Biochemist: How does a binder grip a surface where aromatic rings lie among acidic side chains, serines and a lysine? That is the problem at this site on a DUF1987 domain-containing protein from an unclassified Pseudomonas.

The target sequence is MENFYIEATATSPEVDFRFDQNLLAMKGESYPENAAAFYAPIVQQLREYLGSREDAQITANIALAYFNSSSTKMLFSIFDALDQAAQMGNRVEVNWYHDEEDETIFEFGEELKADFTAIIFNDHAIAS

The starting 88-residue minibinder is SEEERLYREIREIGARIVEEYGGDEEEAERYLNDYVRELFRGLYPDVRIPEDPRGSPGEIIELMLRYGFTLREIRFSLRVVERILRHR

In silico complex, binder last:
């Protein structure tokens, strides 16, 4: 399946899914006016990709400097898809990046980690 | 069942938000309402949730269920609110 790319805007992150390399990335800030509409094609592409993989090693790099509460619902859906792929026998590693001073983003990551135990969750606190 | 366990857990978190983490009883409930209001604004921009300060955790849970949130998503949202309130 073709690689999937969305260019970042002021309110929505860059999405760079390199399916041919099993490398998934999201970077930037996320407070789209309509989170469901922004994330729908992303979740659809992700689920199609993950459903086509078995015994793969998949890496997801998530570097969101900010996200609003509606984006957290969509992030939950993304992590659920990754976790299901891990339960089906893939090795799914998620790298969660945040500013070391941003306790809110760190705490969101900890709650995601607690709900999705089949993935390998790595927290990365980045010095400002 | 797992659903009944999840629902019970959600109710317990909601009770803690109101009873244990508010310095002012209305402050924690107001924060939960504001969090959910922002959540709906970004997902369902035409939905208006009550601004009533008595938007109890039970009413918030039922609203989220009505609009298609799963019990796991509701638990996650309430855990996030509780964690934020714990660190205030």
């Amino acid at each position: 399946m073709e690689n999937f790319y969305i260019e970042a805007t002021a309110t929505s992150p860059e999405v760079d899914f390199r399916f041919d390399q099993n490398l998934l990335a999201m970077k930037g800030e996320s407070y789209p006016e309509n989170a469901a509409a922004f994330y729908a094609p992303i979740v659809q592409q992700l689920r199609e990709y993950l459903g086509s993989r078995e015994d793969a090693q998949i890496t997801a790099n998530i570097a969101l400097a900010y996200f609003n509460s509606s984006s957290t619902k969509m992030l939950f859906s993304i992590f659920d898809a990754l976790d299901q792929a891990a339960q089906m026998g893939n090795r799914v590693e998620v790298n969660w990046y945040h500013d070391e001073e941003d306790e809110t983003i760190f705490e969101f990551g900890e709650e995601l980690k607690a709900d999705f135990t089949a993935i390998i969750f790595n927290d990365h606190a980045i010095a400002s | 069942s797992e659903e009944e366990r999840l629902y019970r857990e959600i109710r317990e978190i909601g009770a803690r938000i109101v009873e244990e983490y508010g310095g002012d009883e209305e402050e924690a409930e107001r924060y939960l309402n504001d969090y959910v209001r922002e959540l709906f604004r970004g997902l369902y921009p035409d939905v208006r949730i009550p601004e009533d300060p008595r938007g109890s955790p039970g009413e918030i849970i039922e609203l989220m269920l009505r609009y298609g949130f799963t019990l796991r998503e509701i638990r996650f949202s309430l855990r996030v609110v509780e964690r934020i309130l714990r660190h205030r």

Structural biologist: It has to cover nonpolar groups while leaving charges paired or solvated. All structures and binding effects here are computed estimates, untested by experiment. Each mutant carries swaps in the binder and is compared with the running best, initially the starting design.

Biochemist: What happens with E38R, L39N, L43Q and F76Y?

Structural biologist: Predicted affinity falls sharply, and no reliable pose emerges. In binder helix 2, Glu38 only grazes the target, but Leu39 rests against target Ser69 and Ser70, and Leu43 against target Ala36, Ser70, Lys73 and Met74. Binder Phe76, in helix 4, meets the target's own Phe76, Glu111 and Leu112. Making these three nonpolar side chains more polar probably makes them costlier to bury.

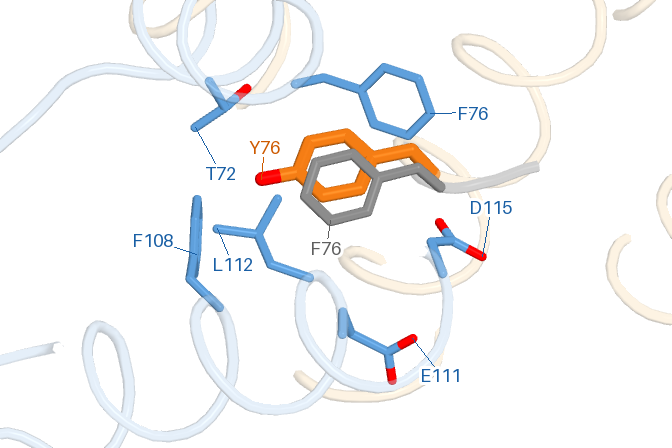
F76Y overlaid on the earlier pose near target Phe76, Glu111 and Leu112, with the old side chain gray, the new one orange and target residues blue. The close-ups each come from a single predicted structure, whose polar contacts are dashed; the text goes by what most predictions agree on, which may be fewer bonds.

Biochemist: And E38P, F69H and R72V?

Structural biologist: The calculation strongly disfavors them and cannot place the binder with confidence. Binder Phe69, in a loop, lies against target Lys73. Arg72, in binder helix 4, touches target Phe76, forms a salt bridge with Asp80 and hydrogen-bonds to the Asp115 backbone. A valine side chain offers neither polar interaction, and proline may also distort helix 2.

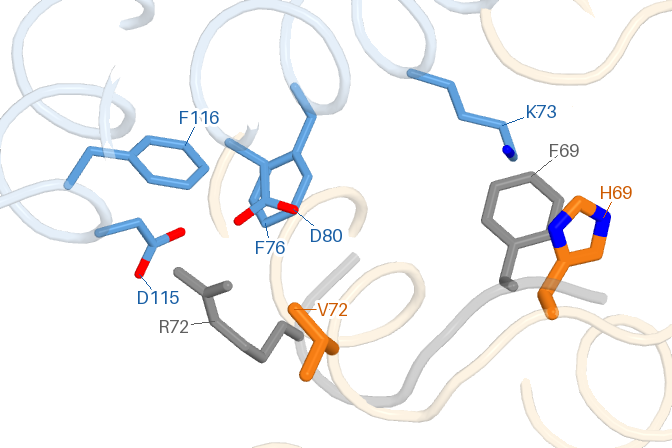
R72V and F69H overlaid on the earlier pose, with target Lys73, Phe76, Asp80 and Asp115.

Biochemist: What about S77L?

Structural biologist: Predicted affinity rises greatly, making this the running best. Ser77 in binder helix 4 has no lasting target contact, whereas leucine brushes target Thr72 and Lys73. Binder Leu39 now reaches that lysine too. Such light contacts hardly explain the size of the gain; leucine's greater helix propensity may help by steadying the binder.

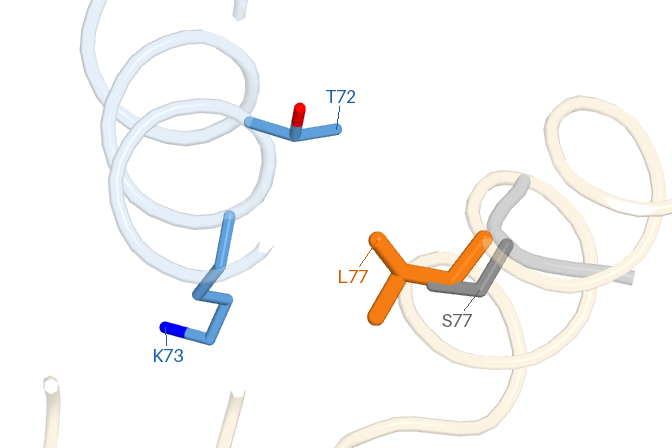
S77L beside target Thr72 and Lys73.

Biochemist: How do L39M, V47L, V80A and H87N fare?

Structural biologist: They are favored by the calculation, and all four carry forward. Binder Met39 retains leucine's contacts with target Ser69, Ser70 and Lys73, while binder loop position 47 stays off the interface. In helix 4, Ala80 still meets target Phe108, and Asn87 keeps the hydrogen bond to target Glu107. Binder Leu77 settles against target Lys73, though binder Arg79 loses its salt bridge to target Asp115. Flexible methionine and small alanine may allow a closer fit, but no single swap can take the credit.

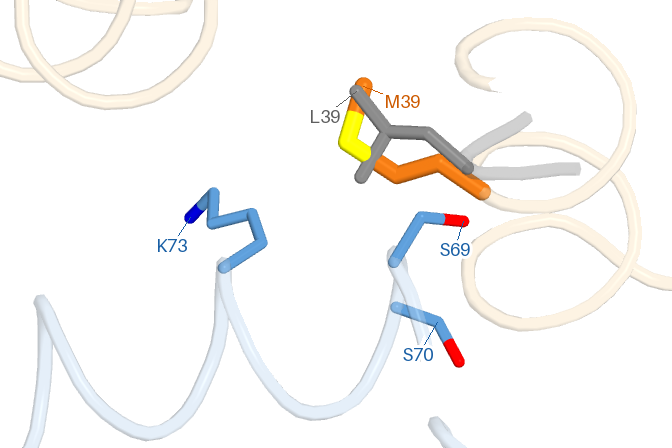
L39M with target Ser69, Ser70 and Lys73.

Biochemist: What comes of G42K, F69V, R83G and I84T?

Structural biologist: Predicted affinity is far lower, with the pose uncertain. Gly42 in binder helix 2 makes backbone-to-backbone hydrogen bonds with target Ala35 and Ala36, an approach that may leave no room for lysine. In helix 4, removing the Arg83 side chain forfeits a salt bridge to target Glu111. The other swaps shrink groups resting on target Lys73 and Phe108, so several causes are plausible.

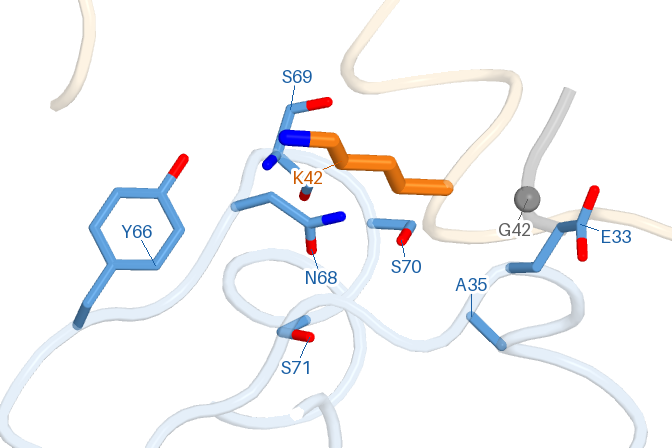
G42K overlaid on the earlier pose near target Glu33, Ala35 and Ser69.

Biochemist: Suppose the swaps are E73D, F76E and R83F?

Structural biologist: That mutant is heavily disfavored by the calculation and finds no dependable pose. Glu73 in binder helix 4 pairs with target Lys73 and touches target Phe76; aspartate may be too short for that. F76E would put a negative charge beside target Leu112 and Glu111, just as R83F removes a positive partner for that glutamate.

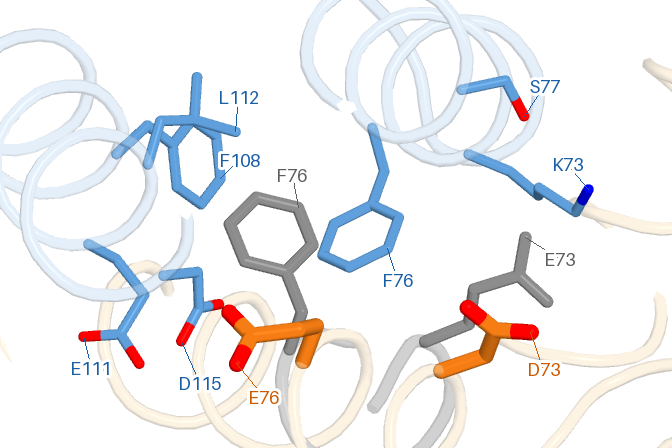
F76E and E73D overlaid on the earlier pose, with target Lys73, Phe76, Glu111 and Leu112.

Biochemist: What do P53E, P57F and R66E do?

Structural biologist: Predicted affinity is higher, and this becomes the running best. Binder position 53 is in a loop, and 57 and 66 are in helix 3. None holds a target contact before or after, so the contacts offer no explanation. An effect on the binder's fold or overall charge is possible.

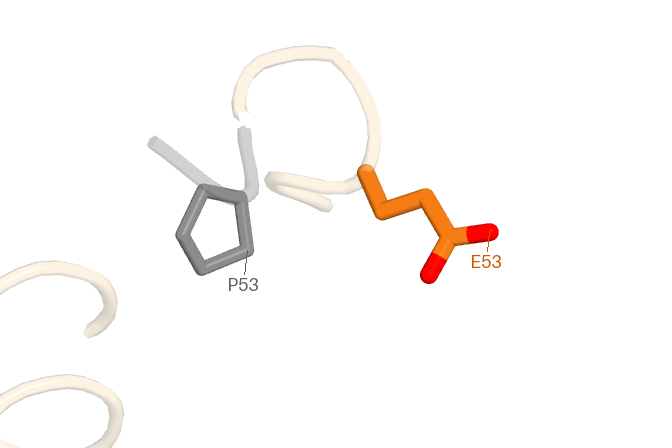
P53E, with the old binder overlaid on the new pose and no target residue near enough to draw.

Biochemist: And E73V, F76W and L77Y?

Structural biologist: Predicted affinity falls steeply, leaving no trustworthy pose. Valine cannot replace binder Glu73's salt bridge to target Lys73. Tryptophan and tyrosine may also crowd the places where binder Phe76 meets target Phe76 and binder Leu77 meets target Lys73.

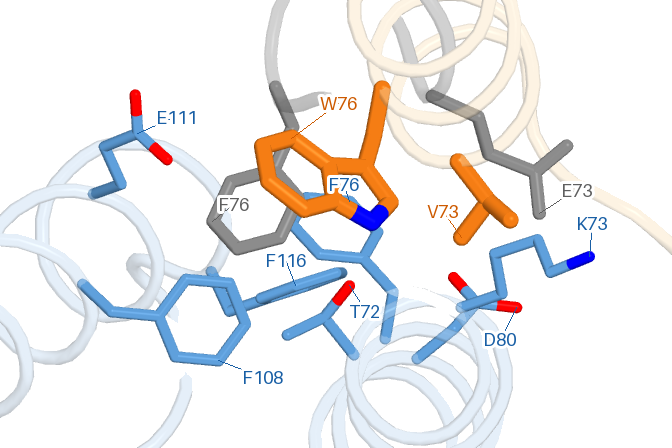
F76W and E73V with target Lys73, Phe76, Phe108 and Glu111.

Biochemist: What about E38D?

Structural biologist: Predicted affinity is essentially unchanged, so the running best keeps Glu38. Either acid only skims target Ser69, which suggests that shortening this side chain gives up little.

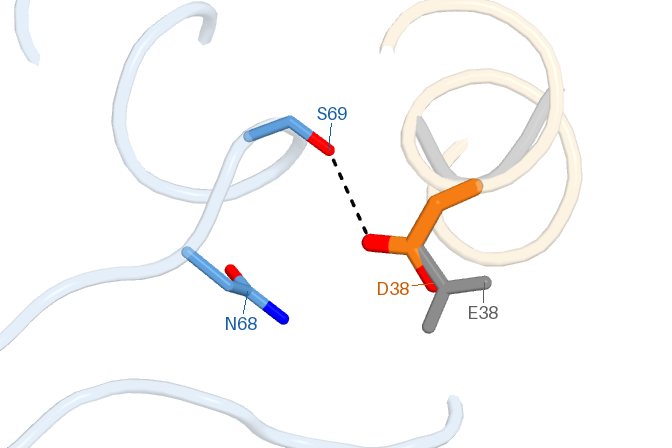
E38D near target Asn68 and Ser69.

Biochemist: How does the mutant with E20L, R54E, F69L and I84E compare?

Structural biologist: Its predicted affinity is much lower. Binder positions 20, in helix 1, and 54, in a loop, remain off the interface. Leu69 loses phenylalanine's contact with target Lys73, and Glu84 loses isoleucine's faint touch on target Thr104. Packing also lapses between binder Met39 and target Ser70, and between binder Glu73 and target Lys73. The ring may help position the lysine's hydrocarbon chain, though its effect is not isolated.

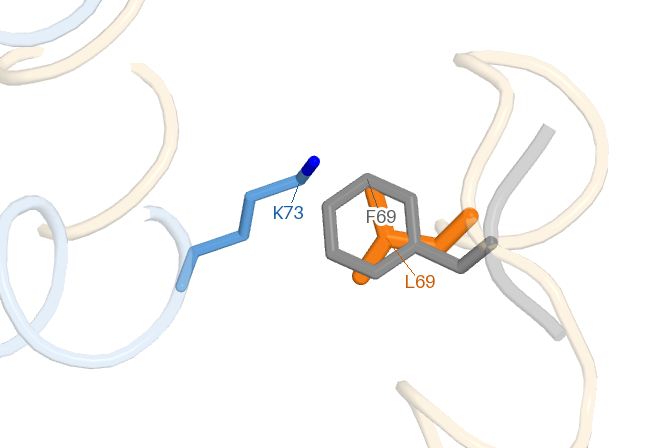
F69L beside target Lys73.

Biochemist: What is the result of E73D, R83M and N87W?

Structural biologist: The calculation disfavors them by a wide margin, with no convincing pose. Besides shortening the partner of target Lys73, they remove binder Arg83's charge pairing with target Glu111. They also replace binder Asn87, which touches target Glu103 and hydrogen-bonds to Thr104 and Glu107. Hydrophobic side chains probably suit this acidic patch poorly.

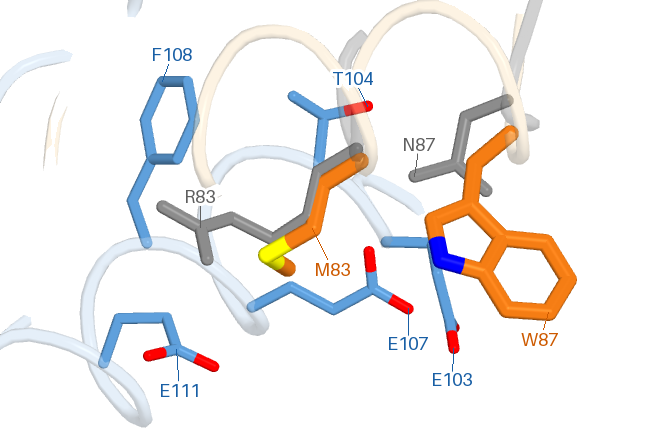
R83M and N87W overlaid on the earlier pose, with target Glu103, Thr104, Glu107 and Glu111.

Biochemist: And Y35H?

Structural biologist: Predicted affinity falls a long way. Tyr35 in binder helix 2 lies against target Ser69 and shares a backbone hydrogen bond with it, whereas histidine scarcely reaches it. Binder Met39 switches its backbone hydrogen bond from target Ser69 to Ser70 and stops packing against Ser70 and Lys73. A new contact between binder Tyr44 and target Ala36 does not compensate. The larger ring seems to keep helix 2 seated.

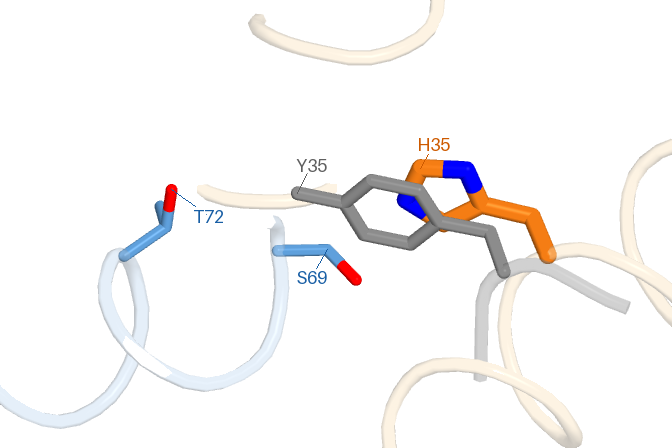
Y35H with target Ser69 and Thr72.

Biochemist: What follows from G42K, E73D and A80S?

Structural biologist: Predicted affinity is far lower, and the binding arrangement is unresolved. Lysine could obstruct the backbone approach to target Ala35 and Ala36, aspartate shortens the reach to target Lys73, and serine brings a hydroxyl to target Phe108. G42K and E73D appear only alongside other swaps, so their separate costs are unknown.

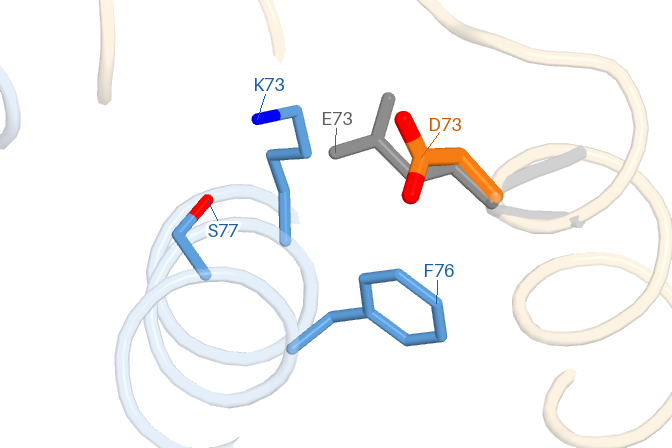
E73D overlaid on the earlier pose near target Lys73, Phe76 and Ser77.

Biochemist: How about Y35T, E38H and F76I?

Structural biologist: They are strongly disfavored by the calculation, and the binder moves. Its Thr35 and His38 make no stable target contact, and its Met39 lets go of target Ser69 and Ser70. Ile76 keeps target Phe76 and Glu111 but trades Leu112 for Asp115. Binder Tyr44 and Asp46 now meet target Ser69, and binder Gly68 hydrogen-bonds to target Lys73. Given Y35H, losing the tyrosine probably contributes.

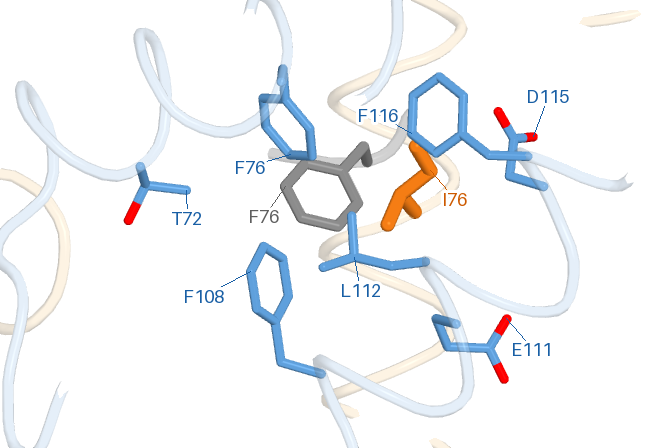
F76I among target Phe76, Glu111, Leu112 and Asp115.

Biochemist: What happens with Y35N, F69P and L77K?

Structural biologist: Predicted affinity falls markedly, and no pose is well supported. The binder gives up the rings that meet target Ser69 and Lys73. Its new lysine would sit where Leu77 touches target Lys73, so the two positive charges may repel.

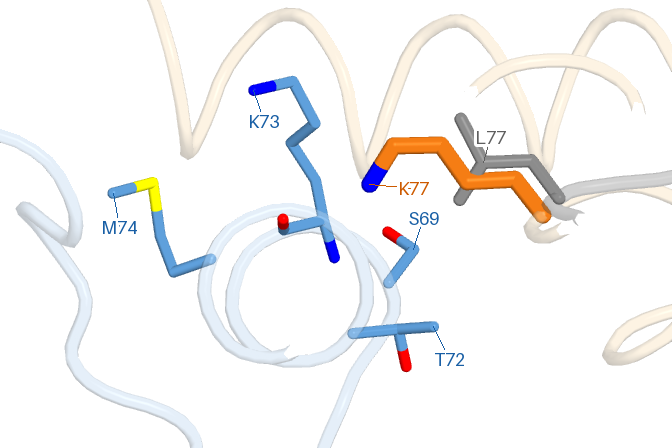
L77K overlaid on the earlier pose, with target Ser69, Thr72, Lys73 and Met74.

Biochemist: And M39I, R41K, F69I and N87E?

Structural biologist: The calculation heavily disfavors this mutant and leaves its placement in doubt. Branched isoleucines may not fit around target Lys73 as binder Met39 and Phe69 do, and binder Glu87 would face target Glu103 and Glu107, acid against acid. Arg41 in binder helix 2 only brushes target Glu33, and lysine preserves its charge, making that swap a less likely cause.

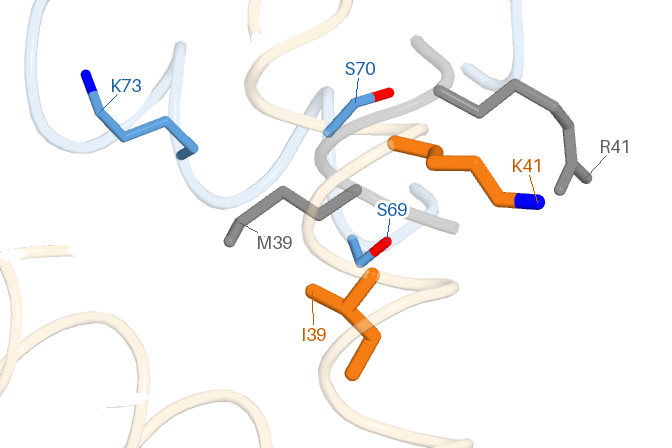
M39I and R41K overlaid on the earlier pose near target Ser69, Ser70 and Lys73.

Biochemist: Which design is best overall?

Structural biologist: The one combining S77L with L39M, V47L, V80A and H87N, then P53E, P57F and R66E. Its predicted affinity is far higher than the starting design's, and its interface is modeled with confidence.

Its sequence is SEEERLYREIREIGARIVEEYGGDEEEAERYLNDYVREMFRGLYPDLRIPEDERGSFGEIIELMLEYGFTLREIRFLLRAVERILRNR

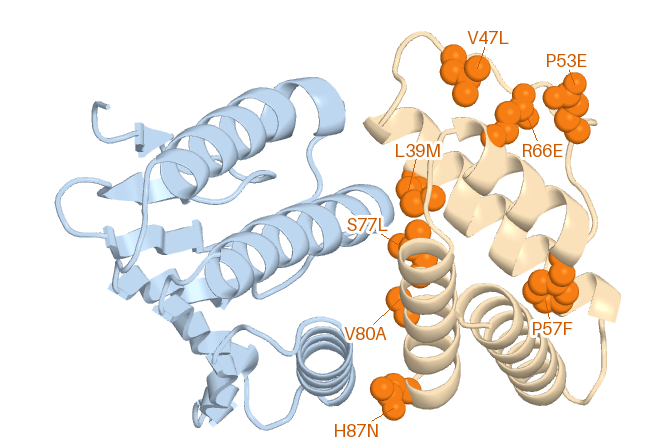
The whole final complex, with the target pale blue, the binder pale orange and side chains that differ from the start as orange spheres.

Biochemist: So what does this target want from a binder?

Structural biologist: The predictions favor a grip by two helices. Binder helix 2 brings Tyr35 to target Ser69, nonpolar Met39 and Leu43 to target Ser70 and Lys73, and tiny Gly42 to the target backbone. Target Lys73 is also flanked by binder Phe69 and Leu77, with Glu73 matching its charge. Along binder helix 4, aromatic Phe76 and small Ala80 cover the target's Phe76 and Phe108. Binder arginines 72, 75, 79 and 83 and neutral, polar Asn87 engage the acidic stretch beside them.

Single swaps give the clearest predicted preferences: tyrosine over histidine at binder position 35, and leucine over serine at 77. Position 38 accepts either acid. Less certainly, because those swaps come in groups, the predictions favor avoiding bulk at 42, a shorter or uncharged residue at 73, replacement of either interface phenylalanine, polar groups at nonpolar contacts, and like charges facing each other.